The target is an Hpt domain-containing protein from Novosphingopyxis.

Target sequence: MSFLDKGEPALAVPLLDAEQTEQLLQTTGFEAFSGFMAGFVGELENRPAIIAEQWTLGDHAAARASAHYLKGPALTIGAARIAALCESIERGDEDRSQRLIGLLQEAAEETGRAVRALIAL

Starting antibody Fv, numbered sequentially along each chain: VH: QVQLVQSGAEVRKPGASTKVSCKASGYTFTDYQMHWVRQAPGQGLEWMGIINPDNGVKTYAQKLQGRVTMTRDTSTSTVYMELSSLRSEDTAVYYCARSLGSSPEAKFSMGYWGQGTLVTVSS VL: QSVLTQPSSVSGTPGQRVTISCSGSSSNSGSNFVNWYQQLPGTAPKLLIYGNNKRPSGVPDRFSGSKSGTSASLAISGLQSEDEADYYCAAWGIALLATVFGGGTKLTVL

Modelled complex:
Amino acid sequence: MSFLDKGEPALAVPLLDAEQTEQLLQTTGFEAFSGFMAGFVGELENRPAIIAEQWTLGDHAAARASAHYLKGPALTIGAARIAALCESIERGDEDRSQRLIGLLQEAAEETGRAVRALIAL
Amino acid sequence: QVQLVQSGAEVRKPGASTKVSCKASGYTFTDYQMHWVRQAPGQGLEWMGIINPDNGVKTYAQKLQGRVTMTRDTSTSTVYMELSSLRSEDTAVYYCARSLGSSPEAKFSMGYWGQGTLVTVSS
Amino acid sequence: QSVLTQPSSVSGTPGQRVTISCSGSSSNSGSNFVNWYQQLPGTAPKLLIYGNNKRPSGVPDRFSGSKSGTSASLAISGLQSEDEADYYCAAWGIALLATVFGGGTKLTVL
Repeated sequence: MSFLDKGEPALAVPLLDAEQTEQLLQTTGFEAFSGFMAGFVGELENRPAIIAEQWTLGDHAAARASAHYLKGPALTIGAARIAALCESIERGDEDRSQRLIGLLQEAAEETGRAVRALIAL
Repeated sequence: QVQLVQSGAEVRKPGASTKVSCKASGYTFTDYQMHWVRQAPGQGLEWMGIINPDNGVKTYAQKLQGRVTMTRDTSTSTVYMELSSLRSEDTAVYYCARSLGSSPEAKFSMGYWGQGTLVTVSS
Repeated sequence: QSVLTQPSSVSGTPGQRVTISCSGSSSNSGSNFVNWYQQLPGTAPKLLIYGNNKRPSGVPDRFSGSKSGTSASLAISGLQSEDEADYYCAAWGIALLATVFGGGTKLTVL
């Protein structure tokens, strides 16, 4: 039933890269780490919707630039699936872009829930 | 100086519920998360969940989701674990355990342990 | 659901160095930190190692931890008779928001 999603390489990537996230925490300490994670959650609340709107309005170059903008912070904190999806959207695969943007919105919700729960625990 | 004192042993029938308490002393209760871990006779350790006593936020082991409830009472510095729909395989010693610290790596590190509470489920 | 595999038992003689392995099955969860716990018979567990390789205050430096990929190891140098106990690895991660214990390893000091 989910054959459409099986061929997407980004879905094989975990939501978070353990080594990158651990390294960020060790390098910055908990307070700074929590600040970076909270800021990233804030981007996840807005940036995927911005990308979807830009695509729907036909401004595909803006959508690709917005994906590039989100990719940087995602790589920094170890949000590996979001980074992979942003990379695929940025490369301009128009045949898949609407689906990739939907997958990005789903990954952002899932990552945001996990990070908010960790911070709140 | 950190001390976690748990409620006494219980015997329950299948289908009933049990509620185990863990009273904390020797530290600021709301600064550290509390875990629950159980151990069936002759078996290994099984993590049940974690609660932040400051805000009541909690996460449970997926296997126990729907049967376990963790609460706290900040006025008595006490956490509670309630397990419902008991089965014979729920017979175990139940431990509360305080986190080592508040950072993520210390939060999921069980640095201080209660004495354990035996809960026996038999017909 | 993650599974952590430990040998059921290991043994050594006083003064030796022993290692206890802990290996995880493949998982899509992102972050894994490994802790080690010691349990003497009839007592509650005690934290030996957290964050893969850190010792809490009061744990002697002859206990050490390491992690590579999905495998972790507890090393005990200068083995002593009081080290005879059960040892559990545990893994947790930011994406998991949960802890999973290994099955435990009985260490016998001969």

Every structure and change in binding we discuss is predicted, not measured.

## Trial 1

We begin with heavy-chain E105S and light-chain I94N, and predicted binding is much stronger. Heavy-chain Glu105, in CDR-H3, has no steady partner, whereas serine hydrogen-bonds to target Glu22 through both backbone and side chain. Removing a negative charge near that glutamate plausibly helps too.

In CDR-L3, Ile94 rests against target Thr21, Phe33 and Leu118, while Asn94 meets Leu16 and Ala114. The whole antibody shifts, so we cannot divide the credit. Both swaps go into the current lead.

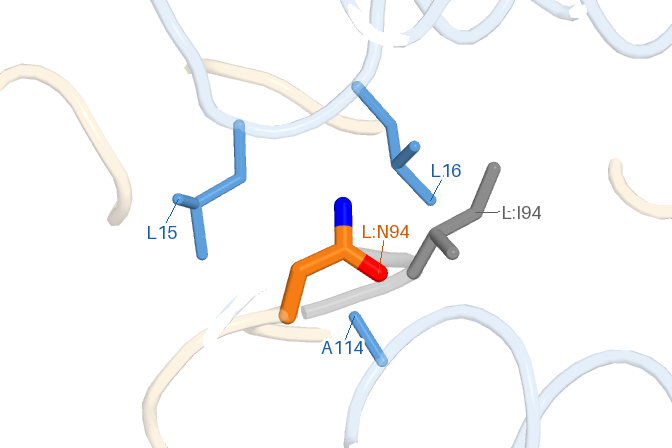
Light-chain I94N by target Leu15, Leu16 and Ala114, with the old binder laid onto the new pose, the old side chain gray, the new one orange and the target blue. The close-ups each come from a single predicted structure, whose polar contacts are dashed; only those that persist from model to model count as bonds in the text.

## Trial 2

Heavy-chain S105A with light-chain K54R and N94V makes predicted binding much weaker. Alanine loses the hydrogen bonds of Ser105 to target Glu22. In CDR-L2, arginine keeps the charge of Lys54 but not its salt bridge to that same glutamate. The pose moves, and although light-chain Val94 touches target Leu16, Thr21 and Leu118, this packing apparently cannot replace the polar contacts.

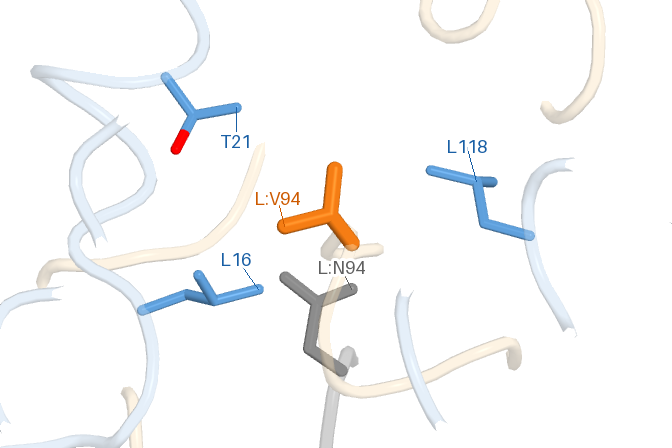
Light-chain N94V by target Leu16, Thr21 and Leu118, with the old binder laid onto the new pose.

## Trial 3

With light-chain S27K and N94G, the model finds the antibody far less likely to bind. Ser27, in CDR-L1, only grazes the target around Pro14 and Arg81, and lysine might be repelled by that arginine. Glycine removes the side chain lying against target Leu16 and Ala114. The variant has no reliable pose, so both explanations are guesses.

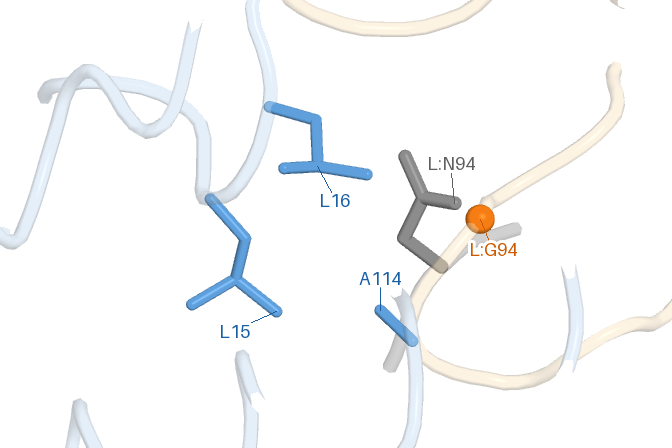
Light-chain N94G by target Leu15, Leu16 and Ala114, with the variant laid onto the earlier pose.

## Trial 4

Next come heavy-chain S105G and light-chain N28Y and N94R. Predicted binding is far weaker. All three replace residues that engage the target: Ser105 bonds to Glu22, Asn28 bonds to Arg81 and the Leu15 backbone, and Asn94 sits against Leu16 and Ala114. Losing a hydroxyl and adding two bulky side chains could spoil that fit, but the model cannot place this variant with confidence.

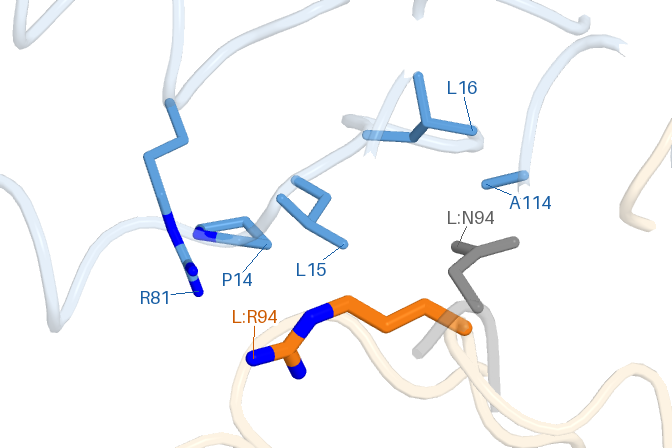
Light-chain N94R among target Pro14, Leu15, Leu16, Arg81 and Ala114.

## Trial 5

Combining heavy-chain Q33L with light-chain S31T and L97Y leaves the design much less likely to bind, by the model. In the current lead, Gln33 touches target Leu121, Ser31 touches Pro14, and Leu97 lies along Arg113 and Ala117. Three separate patches change at once, and without a trustworthy pose we cannot tell which matters.

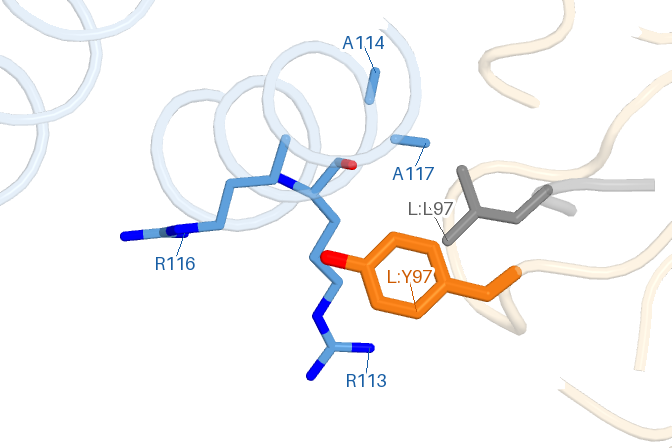
Light-chain L97Y beside target Arg113, Ala114, Arg116 and Ala117.

## Trial 6

Now take heavy-chain P104I alone. Predicted binding is stronger. Proline at this CDR-H3 position already contacts target Glu22 and Leu118. Isoleucine keeps both, reaches Thr21 and adds a backbone hydrogen bond to Glu22, while heavy-chain Phe108 settles against Leu118.

Proline has no backbone NH to donate, so the swap probably helps in two ways, supplying a donor as well as a branched hydrophobic side chain. It joins the current lead.

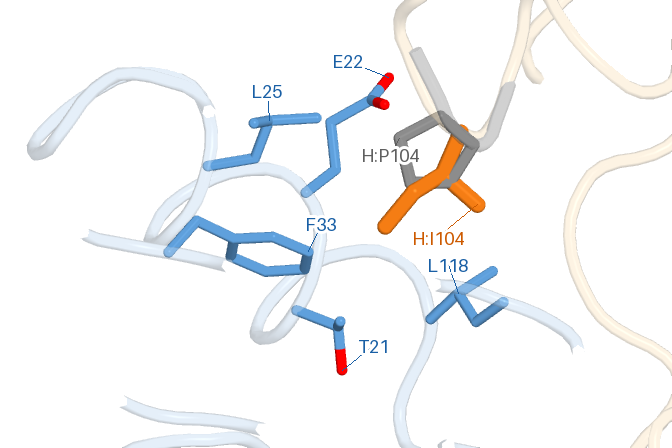
Heavy-chain P104I among target Thr21, Glu22, Leu25, Phe33 and Leu118.

## Trial 7

Heavy-chain I50F and S103D, together with light-chain N52D, give much weaker predicted binding. Ile50, in CDR-H2, rests on target Leu121, where a ring may be too large. Ser103 lies near target Glu22, and light-chain Asn52 hydrogen-bonds to Glu19, so each aspartate risks putting acid beside acid. The predicted pose is too uncertain to confirm either idea.

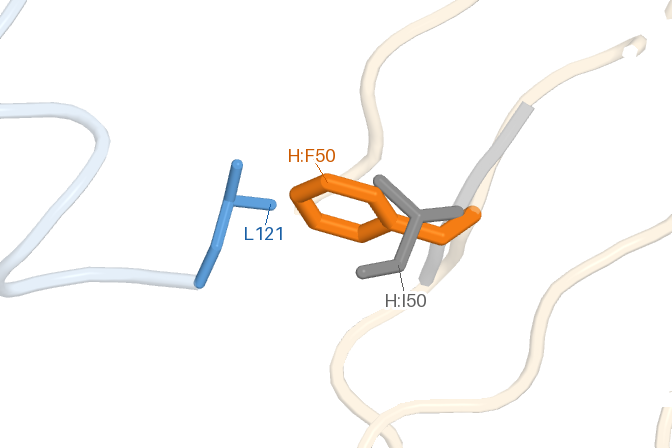
Heavy-chain I50F by target Leu121, with the variant laid onto the earlier pose.

## Trial 8

We try heavy-chain S102E and S103R, and the model rates binding as far less likely. Position 102 just brushes target Leu25 before and after. Arg103 turns a glancing contact into packing and a salt bridge with target Glu22, plus a hydrogen bond to Gln26. Light-chain Asn94 does lose target Ala114, but the contacts do not really explain so large a drop. An attractive new salt bridge is no guarantee.

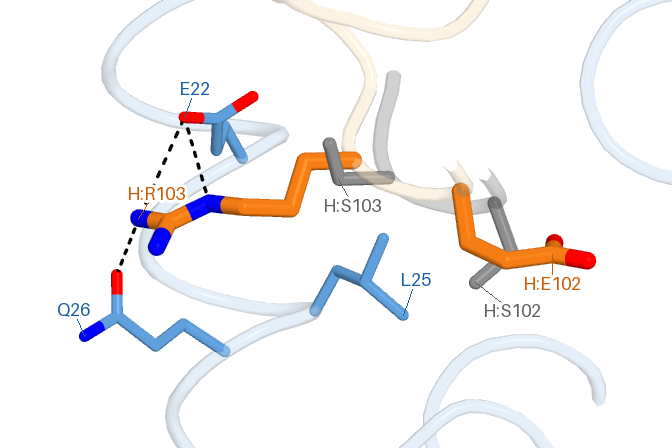
Heavy-chain S102E and S103R near target Glu22, Leu25 and Gln26.

## Trial 9

Here the swaps are heavy-chain V57A and S105T and light-chain K54R. Predicted binding weakens sharply. Val57 covers target Ala120 and Leu121, but alanine reaches only Ala120. Thr105, despite its hydroxyl, loses the hydrogen bonds to target Glu22, and Arg54 again makes no salt bridge. Light-chain Phe33 and Asn52 also let go of target Glu22 and Glu19, respectively, so both the hydrophobic and acidic patches lose contacts.

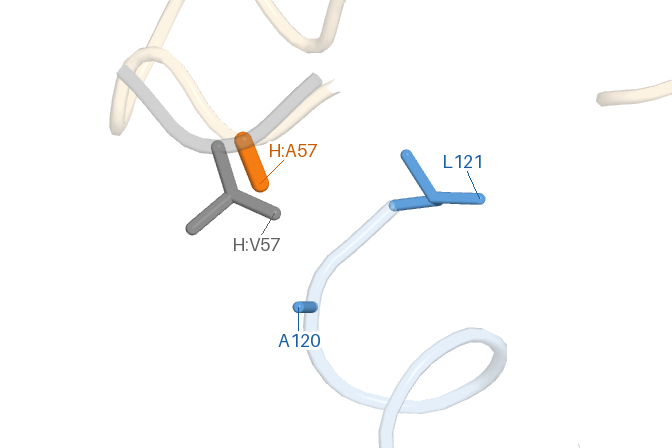
Heavy-chain V57A beside target Ala120 and Leu121.

## Trial 10

Light-chain A95I, on its own, makes binding much less likely in the model. Ala95 skims target Leu15 and Arg113, and the larger isoleucine finds no lasting contact. Its CDR-L3 neighbours change partners: Trp92 trades target Leu121 for Ala18, Asn94 loses Ala114, and Leu97 gains Leu118. The added bulk seems to disturb how the loop sits.

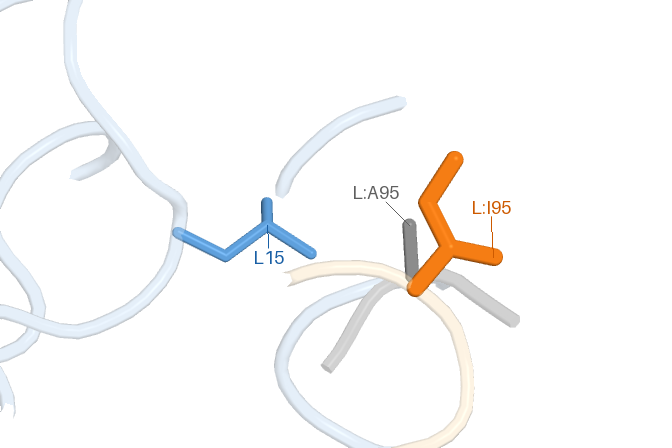
Light-chain A95I near target Leu15.

## Trial 11

This trial combines light-chain S31G, P56A and G93D, and predicted binding comes out stronger. None of the three old residues holds a steady target contact in the current lead. Afterwards only Gly31 does, through a backbone-to-backbone hydrogen bond with target Ala18, perhaps because glycine lets CDR-L1 approach more closely.

Light-chain Ser26 also picks up target Pro14, while light-chain Lys54 loses its Glu22 salt bridge and Asn94 loses Leu16, so those two contacts appear dispensable. No swap is isolated here, and all three carry forward.

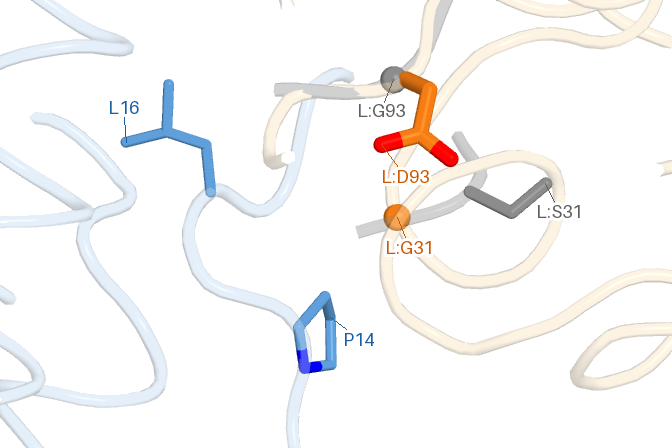
Light-chain S31G and G93D near target Pro14 and Leu16, with the old binder laid onto the new pose.

## Trial 12

With light-chain F33Y, predicted binding is essentially unchanged. This CDR-L1 phenylalanine lies across target Ala18, Glu19 and Glu22. Tyrosine keeps the first two contacts and hydrogen-bonds to Glu22 instead. The new bond may only repay the cost of taking those polar groups out of water. The current lead keeps phenylalanine.

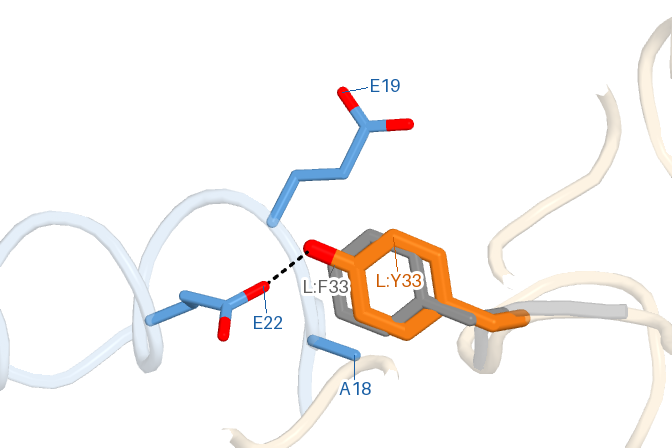
Light-chain F33Y beside target Ala18, Glu19 and Glu22.

## Trial 13

Pair heavy-chain N52D with light-chain F33N, and the design is far less likely to bind, by the model. Heavy-chain Asn52 bonds to the backbone of target Ala120 and leans on Leu121. Aspartate, lacking the amide donor, merely grazes Leu121. On the light chain, Asn33 reduces the ring's broad contact to a faint one with target Glu19. Heavy-chain Asn55 and Ser105 lose hydrogen bonding too, and either swap could be responsible.

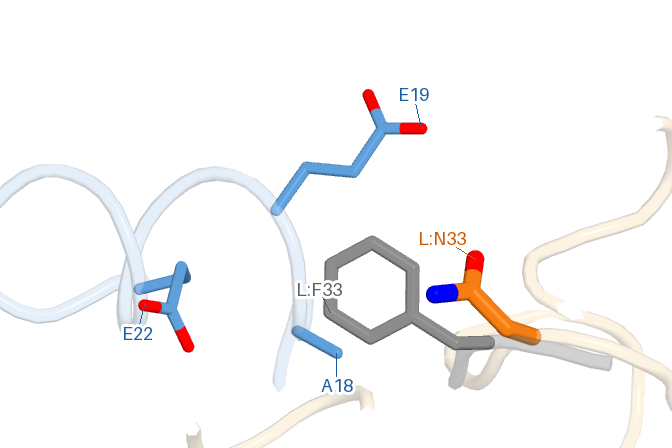
Light-chain F33N beside target Ala18, Glu19 and Glu22.

## Trial 14

For light-chain S26I, F33K and W92Y, predicted binding is much weaker. Ile26 gives up serine's contact with target Pro14. Lys33 forms a salt bridge with target Glu19 but sacrifices the ring's packing, and light-chain Asn52 loses its bond to that glutamate. Tyr92 scarcely reaches target Leu121, where tryptophan rests. The lost packing plausibly outweighs the new charge pair.

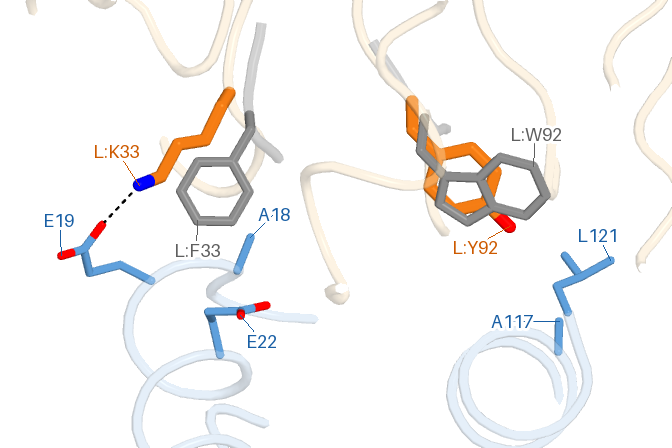
Light-chain F33K and W92Y with target Ala18, Glu19, Glu22, Ala117 and Leu121.

## Trial 15

Light-chain G31I and F33I together weaken predicted binding. Ile31 loses the backbone bond to target Ala18, and Ile33 touches Ala18 without reaching Glu19 or Glu22. Between them, light-chain Asn32 gains contacts with target Leu16 and Ala18, apparently too little to compensate. A branched side chain may be a poor substitute for flexible glycine, for a flat ring, or for both.

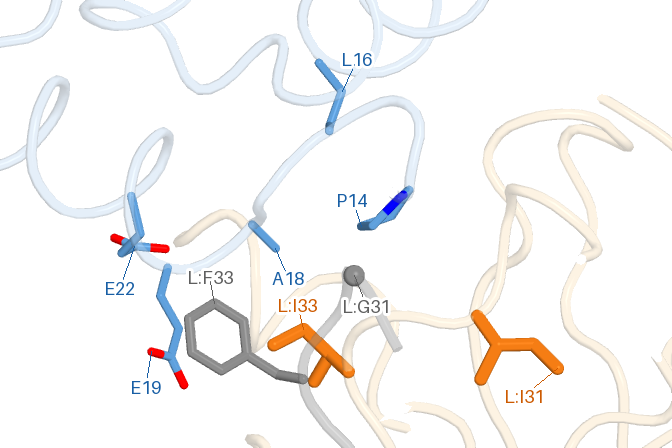
Light-chain G31I and F33I with target Pro14, Leu16, Ala18, Glu19 and Glu22.

## Trial 16

We return to light-chain L97Y, now by itself, and the model finds binding less likely. Leucine lies along target Arg113, Ala114 and Ala117. Tyrosine adds a hydrogen bond to Arg113 but loses Ala114, and heavy-chain Ser103 gains a bond to target Glu22. Leucine's fit against this helix seems worth more than the extra polar contacts.

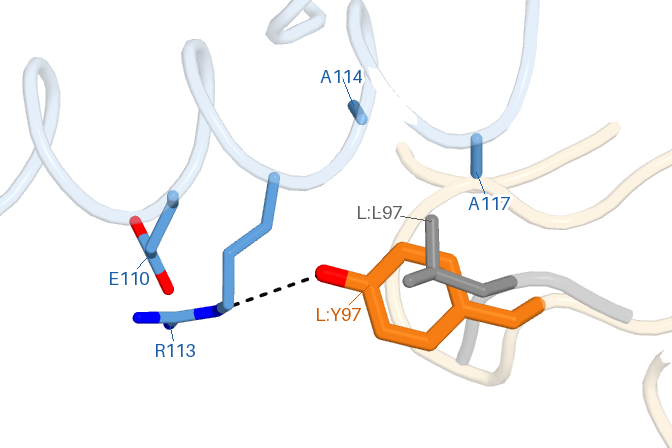
Light-chain L97Y beside target Glu110, Arg113, Ala114 and Ala117.

## Trial 17

Heavy-chain S105V comes with light-chain G31N, and predicted binding is far weaker. Valine keeps the backbone bond to target Glu22 and rests against it, but has no hydroxyl for the side-chain bond. Asn31 preserves the backbone bond to target Ala18 and adds contact with Pro14. That points toward the missing hydroxyl, although we cannot separate the two swaps.

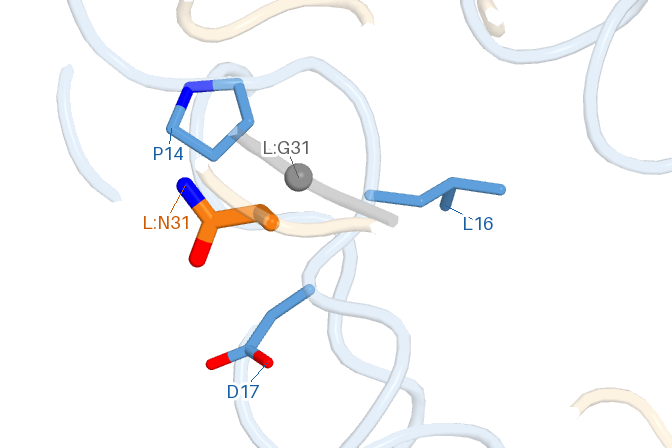
Light-chain G31N near target Pro14, Leu16 and Asp17.

## What the predictions favor

The best design comes from trial 11, with much stronger predicted binding than the start. It carries heavy-chain P104I and E105S and light-chain S31G, P56A, G93D and I94N.

Its sequence: VH: QVQLVQSGAEVRKPGASTKVSCKASGYTFTDYQMHWVRQAPGQGLEWMGIINPDNGVKTYAQKLQGRVTMTRDTSTSTVYMELSSLRSEDTAVYYCARSLGSSISAKFSMGYWGQGTLVTVSS VL: QSVLTQPSSVSGTPGQRVTISCSGSSSNSGGNFVNWYQQLPGTAPKLLIYGNNKRASGVPDRFSGSKSGTSASLAISGLQSEDEADYYCAAWDNALLATVFGGGTKLTVL

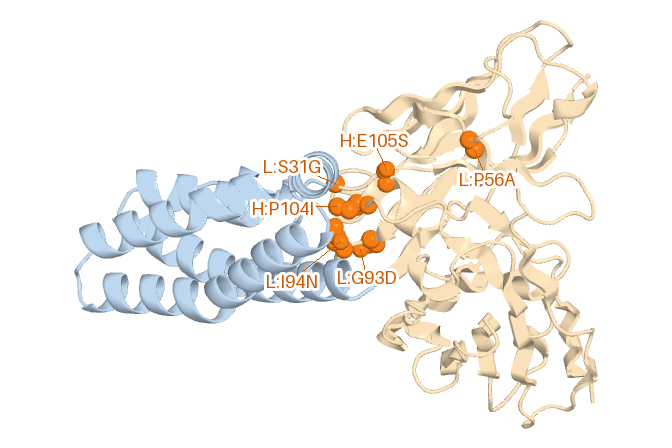
The whole final complex, with the target pale blue, the binder pale orange and side chains that differ from the start as orange spheres.

So what does this target want? Along its acidic helix, around Glu19 and Glu22, the predictions favor neutral hydrogen-bond donors alongside close packing. On the heavy chain, that means isoleucine at 104, the one gain traced to a single swap, and serine at 105, whose replacements all fare badly, though always alongside other swaps. On the light chain, it means glycine at 31, phenylalanine or tyrosine at 33, and asparagine at 52.

Around target Leu118, Ala120 and Leu121, the predictions favor a hydrophobic cradle, formed by heavy-chain Ile50, Val57 and Phe108 and light-chain Trp92, with heavy-chain Asn52, Asn55 and Lys107 bonding to the target backbone. Near target Arg113, Ala114 and Ala117, they favor modest side chains: light-chain Asn94, a small Ala95 and an aliphatic Leu97.

They argue against acids beside the target's glutamates, extra bulk at light-chain 95 and 97, and giving up good packing for a new salt bridge or hydrogen bond.